The surface this nanobody covers on D,D-heptose 1,7-bisphosphate phosphatase from Bacillota is made mostly of loops, which set greasy side chains among acidic ones.

The target sequence is: MKVAFLDRDGTINLDYPDMDWKNVENPILLDGAITGMKLLNNQGFEIIIVSNQYIIGEGVITFEQFNSFHNQLLEVLAINNIRVLDSFICPHSRTDNCECCKPKTGLILQAIEKYPHIDLSESIMCGDSVSDLKCAKTMGLKFYGIDFGENAIKDLSCLPTLVR

The starting nanobody is: EVQLVESGGGLVQPGRSLTLSCAASGFDSSIKYMGWYRQAPGKQRELVAAIGDVSTAYADSVKGRFTISRDNAKNSIYLQMNSLRPEDTALYYCAALNRNRISDPYWGQGTQVTVSS

Here is the predicted structure of the unmutated complex.
Amino acid sequence: MKVAFLDRDGTINLDYPDMDWKNVENPILLDGAITGMKLLNNQGFEIIIVSNQYIIGEGVITFEQFNSFHNQLLEVLAINNIRVLDSFICPHSRTDNCECCKPKTGLILQAIEKYPHIDLSESIMCGDSVSDLKCAKTMGLKFYGIDFGENAIKDLSCLPTLVR
Amino acid sequence: EVQLVESGGGLVQPGRSLTLSCAASGFDSSIKYMGWYRQAPGKQRELVAAIGDVSTAYADSVKGRFTISRDNAKNSIYLQMNSLRPEDTALYYCAALNRNRISDPYWGQGTQVTVSS
Repeated sequence: MKVAFLDRDGTINLDYPDMDWKNVENPILLDGAITGMKLLNNQGFEIIIVSNQYIIGEGVITFEQFNSFHNQLLEVLAINNIRVLDSFICPHSRTDNCECCKPKTGLILQAIEKYPHIDLSESIMCGDSVSDLKCAKTMGLKFYGIDFGENAIKDLSCLPTLVR
Repeated sequence: EVQLVESGGGLVQPGRSLTLSCAASGFDSSIKYMGWYRQAPGKQRELVAAIGDVSTAYADSVKGRFTISRDNAKNSIYLQMNSLRPEDTALYYCAALNRNRISDPYWGQGTQVTVSS
């Protein structure tokens, strides 16, 4: 099973400064996100969302606010015939020293534990920050950065593994 | 140089309406994501509304009263503010969010909205 591990904020949907999230109820999808995720599914990738959500542990938003936003995102993707296999999030404050906050690898390890047939050598990771890159490097995942790094892409529709 | 110019602010009575405008210029490519923020005296700046290609987002405090809209031909966004309340009094800023600028949106100078009897 090959997987595309996708960061959420700044990769699939519009990101905001931390304190703005208390006023954000619903997602705004980024250019190329729907097109890119459809192409990933059509080429045999399962999609797994992996996201740091430290604003929950830091008290900016509640878990209920997170769930409402995240479920609306999944609904928009489902209406567009995009299959998301699962989502793994880190809700801990940045000072909690958890094992799941990227660049640590706990979210990827949780995915492998739940889906032991994931083939990391055929899988990719995409994100918009250095923490995603470092997580991918540690796990031996091919990484593509939104507007940064050696394998920079403009948006998800520009992934070089996609056949159009 | 990137510029965002807000207009349409003013003094209005509670329950009345205003329309804010923001004209964008100096961008190398089309701006995909824009929004309105406000800052009341002594308070932190807060998101009011955001708009992308096909979707919008609103703060709870303005939902159902304010409408964000966009005219791509004029590179402009608008904020229709209905049923204004004294707590809507603030300096309103236009913002453009760019994916390659994670920490800093582009900002306008602001337009004052004052709601009082």

Every structure and outcome here is a computer prediction, and none has been tested at the bench. Each variant adds one mutation to the template, meaning the best design so far.

Would I regret ordering Y33M? Probably, as predicted binding gets far worse. In the binder's CDR1, Y33 lies against target L14, I28 and L30 and hydrogen bonds to the backbone of D31. With methionine, the nanobody has no reliably modelled position on the target, which suggests that the ring, its hydroxyl or both help anchor it.

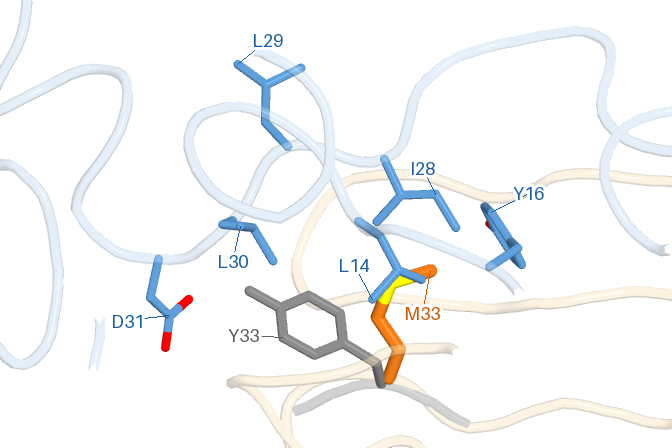
Y33M, laid onto the earlier pose near target L14, I28, L30 and D31, with the old side chain gray, the new one orange and target residues blue. Only one of the repeated predictions is pictured each time, with dashes for its possible hydrogen bonds; only those that persist from model to model count as bonds in the text.

How does I102M fare against the template? It is predicted to bind better, and becomes the new template. In CDR3, I102 has no consistent partner, whereas M102 rests on target L14 and Y16 and makes a backbone-to-backbone hydrogen bond with D15. Binder N100 also gains a hydrogen bond to target D128. The flexible, unbranched methionine may let the loop settle closer.

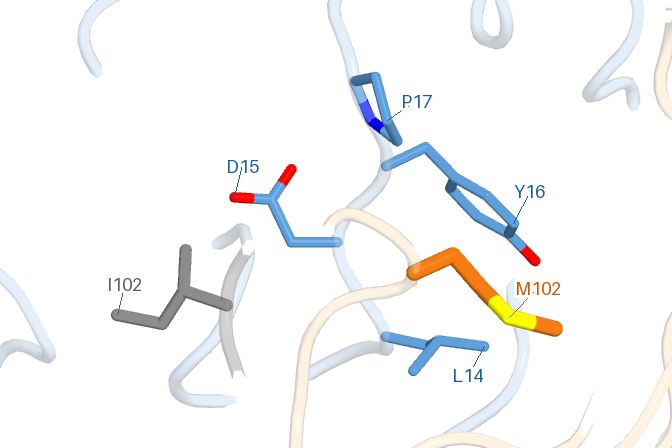
I102M near target L14, D15 and Y16, with the old binder laid onto the new pose.

What is the predicted effect of R99H on binding? None, so R99 stays. This CDR3 arginine forms a salt bridge with target D147, while histidine only grazes L14. Binder S103 gains contact with target P17, and binder K32 stops pressing against target D31. The salt bridge seems dispensable, or else its loss is offset.

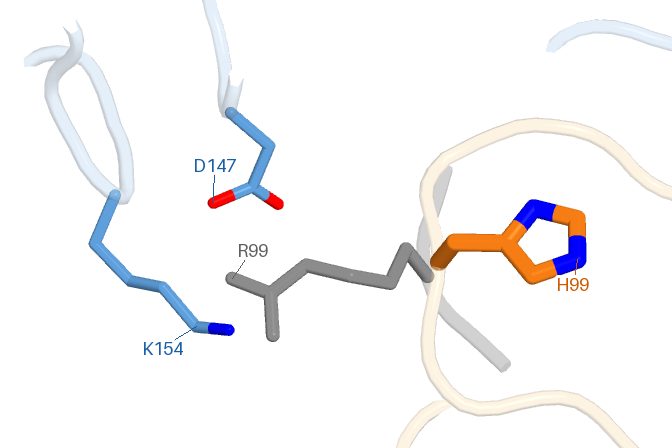
R99H with target D147 and K154.

Is N100L an order I'd regret? Probably, because modelled binding weakens, and the template keeps N100. This CDR3 asparagine touches target G10 and L30 and hydrogen bonds to D128 and the backbones of G10 and D15. Leucine meets target D147 instead. Binder R101 loses its salt bridge to target D15, and M102 swaps its backbone bond there for simple contact, so the loop appears to shift.

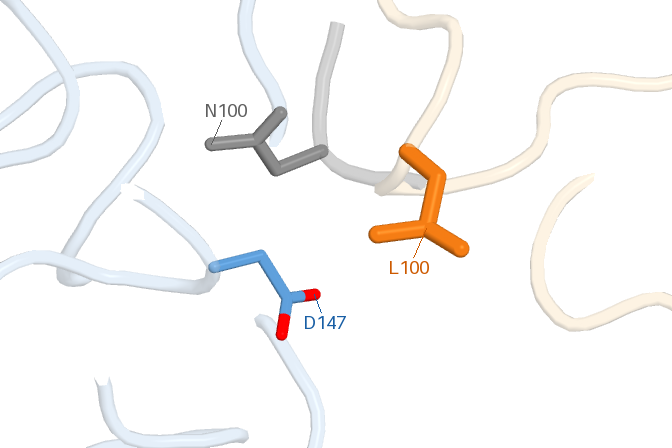
N100L near target D147, with the old binder laid onto the new pose.

How does A59R compare with the template? It fares worse in the prediction and is dropped. In CDR2, A59 sits against target N23, and their backbones share a hydrogen bond. Arginine still touches and hydrogen bonds to N23, but the backbone pairing goes, as does the bond from binder E46 to N23. A small side chain may allow a closer approach.

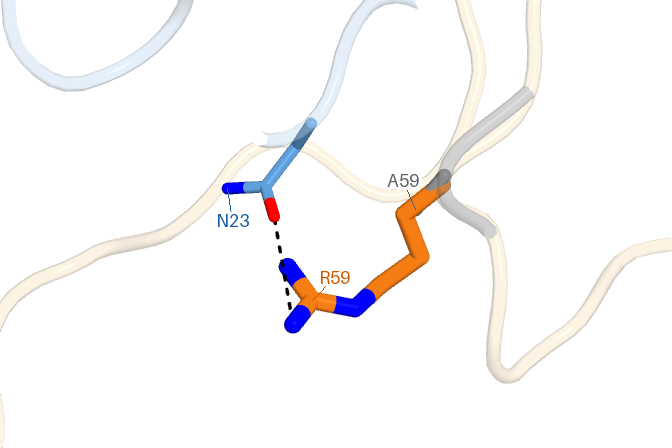
A59R beside target N23.

What verdict sums up A57N for predicted binding? Improvement, and the mutation joins the template. In CDR2, A57 simply touches target N26 and I28. Asparagine contacts V24 and I28 and hydrogen bonds to the target backbone at N23, E25 and N26. Its amide can both donate and accept hydrogen bonds, which likely suits a loop with exposed backbone.

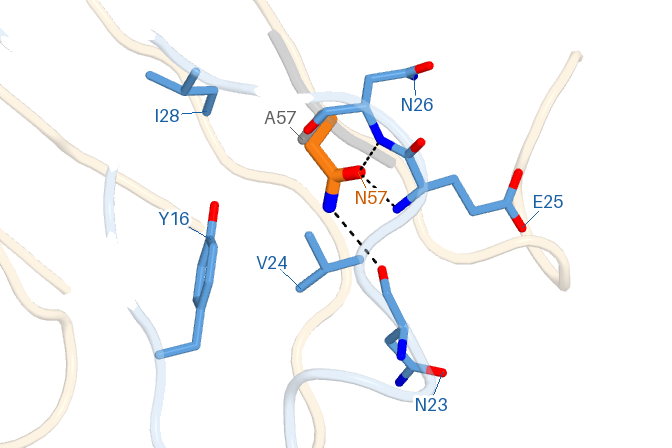
A57N among target N23, V24, E25, N26 and I28.

Would I be sorry to have ordered L97A? No, predicted binding improves greatly, and A97 is carried forward. Both side chains at this CDR3 position only brush target L14, so direct contacts don't explain the gain. Binder R101 does switch its salt bridge from target D15 to D128, hinting that less bulk lets the loop rearrange.

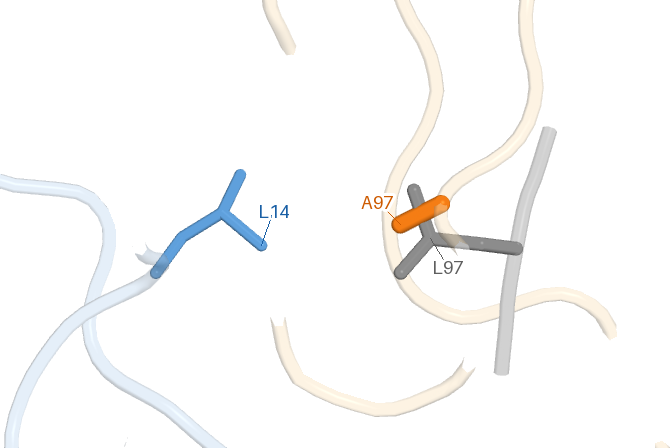
L97A beside target L14.

How does Y33V hold up against the template? Its predicted binding is worse, so Y33 remains. Valine keeps the contacts with target L14 and I28 but loses L30 and the hydrogen bond to the D31 backbone. Taken with methionine, this suggests that being hydrophobic is not enough here, and that tyrosine's shape and polar tip matter.

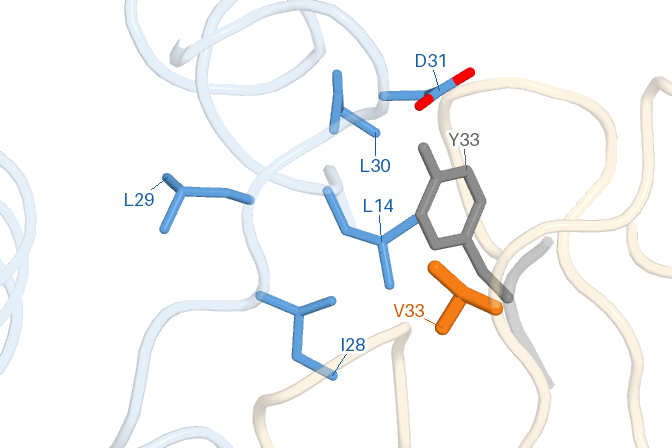
Y33V with target L14, I28, L30 and D31.

What does S55Y mean for modelled binding? Decline, so serine stays. In CDR2, S55 touches target I28, and tyrosine keeps that contact while reaching V76. Binder N57 gains contact with target N26, but binder D53 now sits near target D31. Repulsion between those two acids may outweigh the extra contact.

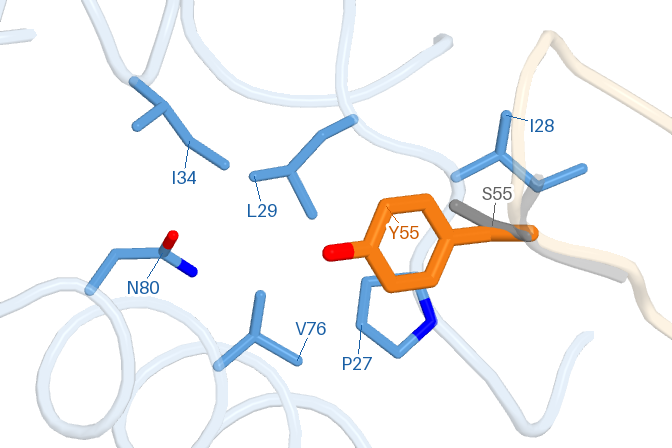
S55Y with target residues including I28 and V76.

Would ordering R101K be cause for regret? Not really, since predicted binding is about the same, and the template keeps R101. Both side chains lean on target D15 and form a salt bridge with D128. A positive charge on a long arm seems to serve in either form.

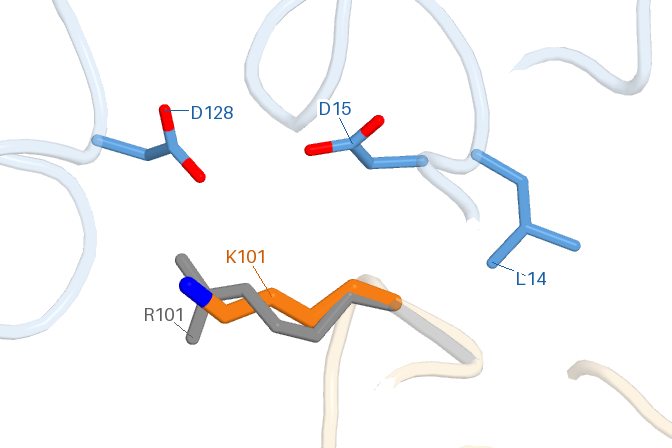
R101K with target L14, D15 and D128.

How does N57Y measure up? It is predicted to bind far worse and is set aside. Asparagine hydrogen bonds to the target backbone at N23, E25 and N26, while the tyrosine variant yields no trustworthy binding arrangement. The ring is plausibly too large for this spot, and it cannot reproduce the amide's bonding pattern.

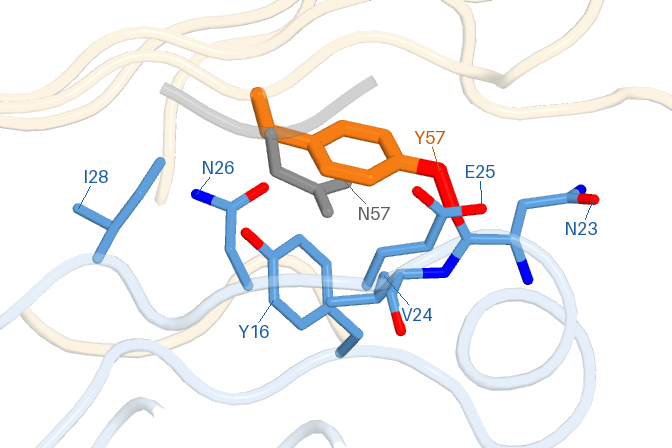
N57Y among target N23, V24, E25 and N26.

What, is the expected binding consequence of N100I? None, and the template is unchanged. Isoleucine gives up the hydrogen bonds to target G10 and D128, but nestles against G10, L30, D128 and I146 and keeps the backbone bond with D15. Leucine, on an earlier template, leaves this site, so staying seated may matter more than polarity.

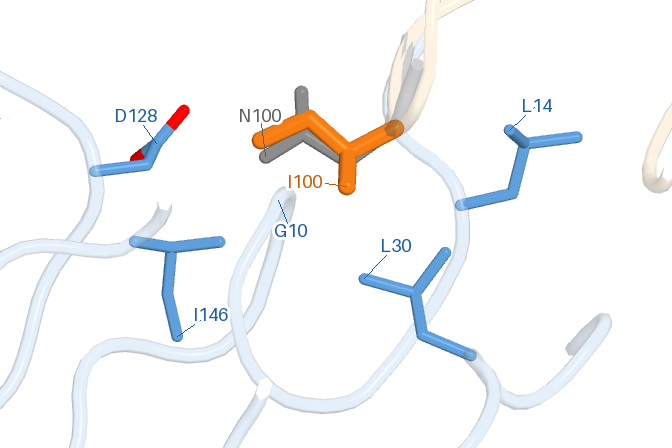
N100I with target G10, L30, D128 and I146.

Is N100R something I'd regret ordering? Not really, as computed binding holds about level, and N100 stays. Arginine preserves the contacts with target G10 and L30 and the bonds to the G10 and D15 backbones. It trades the D128 hydrogen bond for contact with I146 and a salt bridge to D147, while the backbone of binder T56 gains a bond to target N26. These changes apparently balance out.

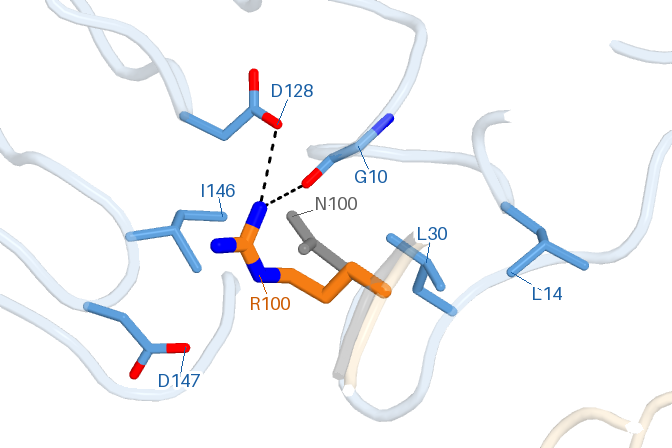
N100R with target G10, L30, D128, I146 and D147.

How does N57A fare beside the template? It fares worse in predicted binding, so N57 is retained. Alanine returns to touching target N26 and I28, without the hydrogen bonds to the loop's backbone. Asparagine's advantage thus persists with A97 in place, which supports those bonds as its source.

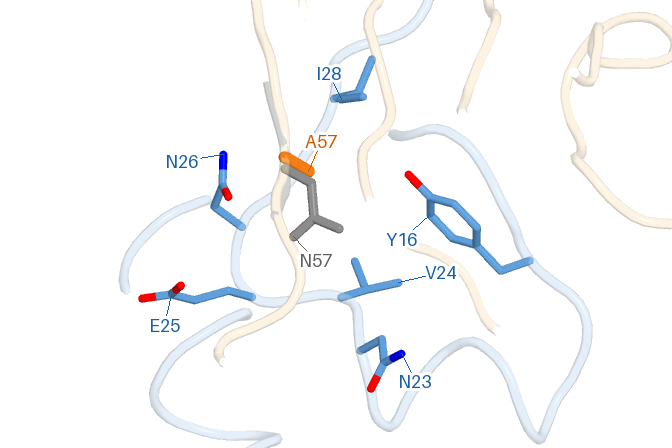
N57A among target N23, E25, N26 and I28.

Which verdict describes the predicted binding effect of Y58I? None, and Y58 stays. This CDR2 tyrosine only skims target N23 and E25, and isoleucine is similarly peripheral, also skimming N26. Binder K63 loses its salt bridge with target E25 at no evident cost.

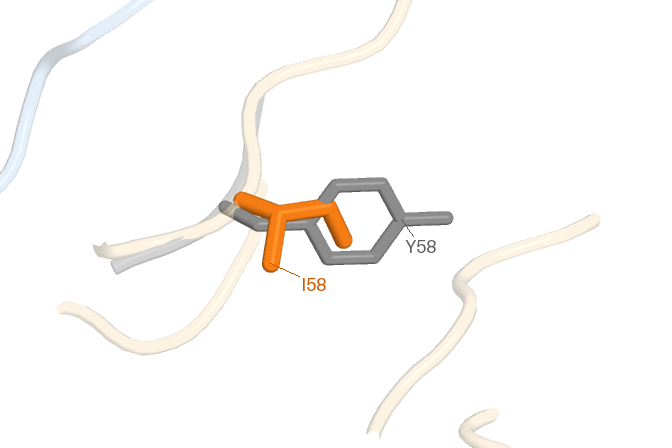
Y58I, with no target residue close enough to be drawn.

The best design overall carries A57N, L97A and I102M. It is predicted to bind far better than the start, with a confidently modelled interface.

Its sequence is: EVQLVESGGGLVQPGRSLTLSCAASGFDSSIKYMGWYRQAPGKQRELVAAIGDVSTNYADSVKGRFTISRDNAKNSIYLQMNSLRPEDTALYYCAAANRNRMSDPYWGQGTQVTVSS

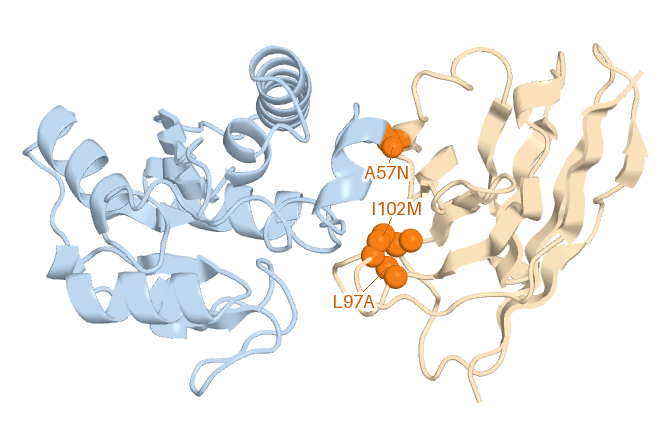
The whole final complex, with the target pale blue, the binder pale orange and side chains that differ from the start as orange spheres.

For this target, the predictions favor a binder that covers the hydrophobic patches while hydrogen bonding to the loop backbone around them. Binder position 33 wants tyrosine, spanning target L14, I28 and L30 and reaching the D31 backbone. Position 57 wants asparagine for the target backbone from N23 to N26, and position 102 prefers methionine against target L14 and Y16.

Binder position 100 accepts asparagine, isoleucine or arginine, all of which stay beside target G10 and L30 and keep the backbone bond to D15. Either arginine or lysine at 101 can pair with target D128, and positions 58 and 99 tolerate the swaps tried. The predictions favor small residues at 55, 59 and 97, with alanine at 97 giving the largest gain. They argue against replacing Y33 with a plain hydrophobic side chain, putting a ring at 57, or using leucine at 100, which appears to unseat CDR3 from target D15.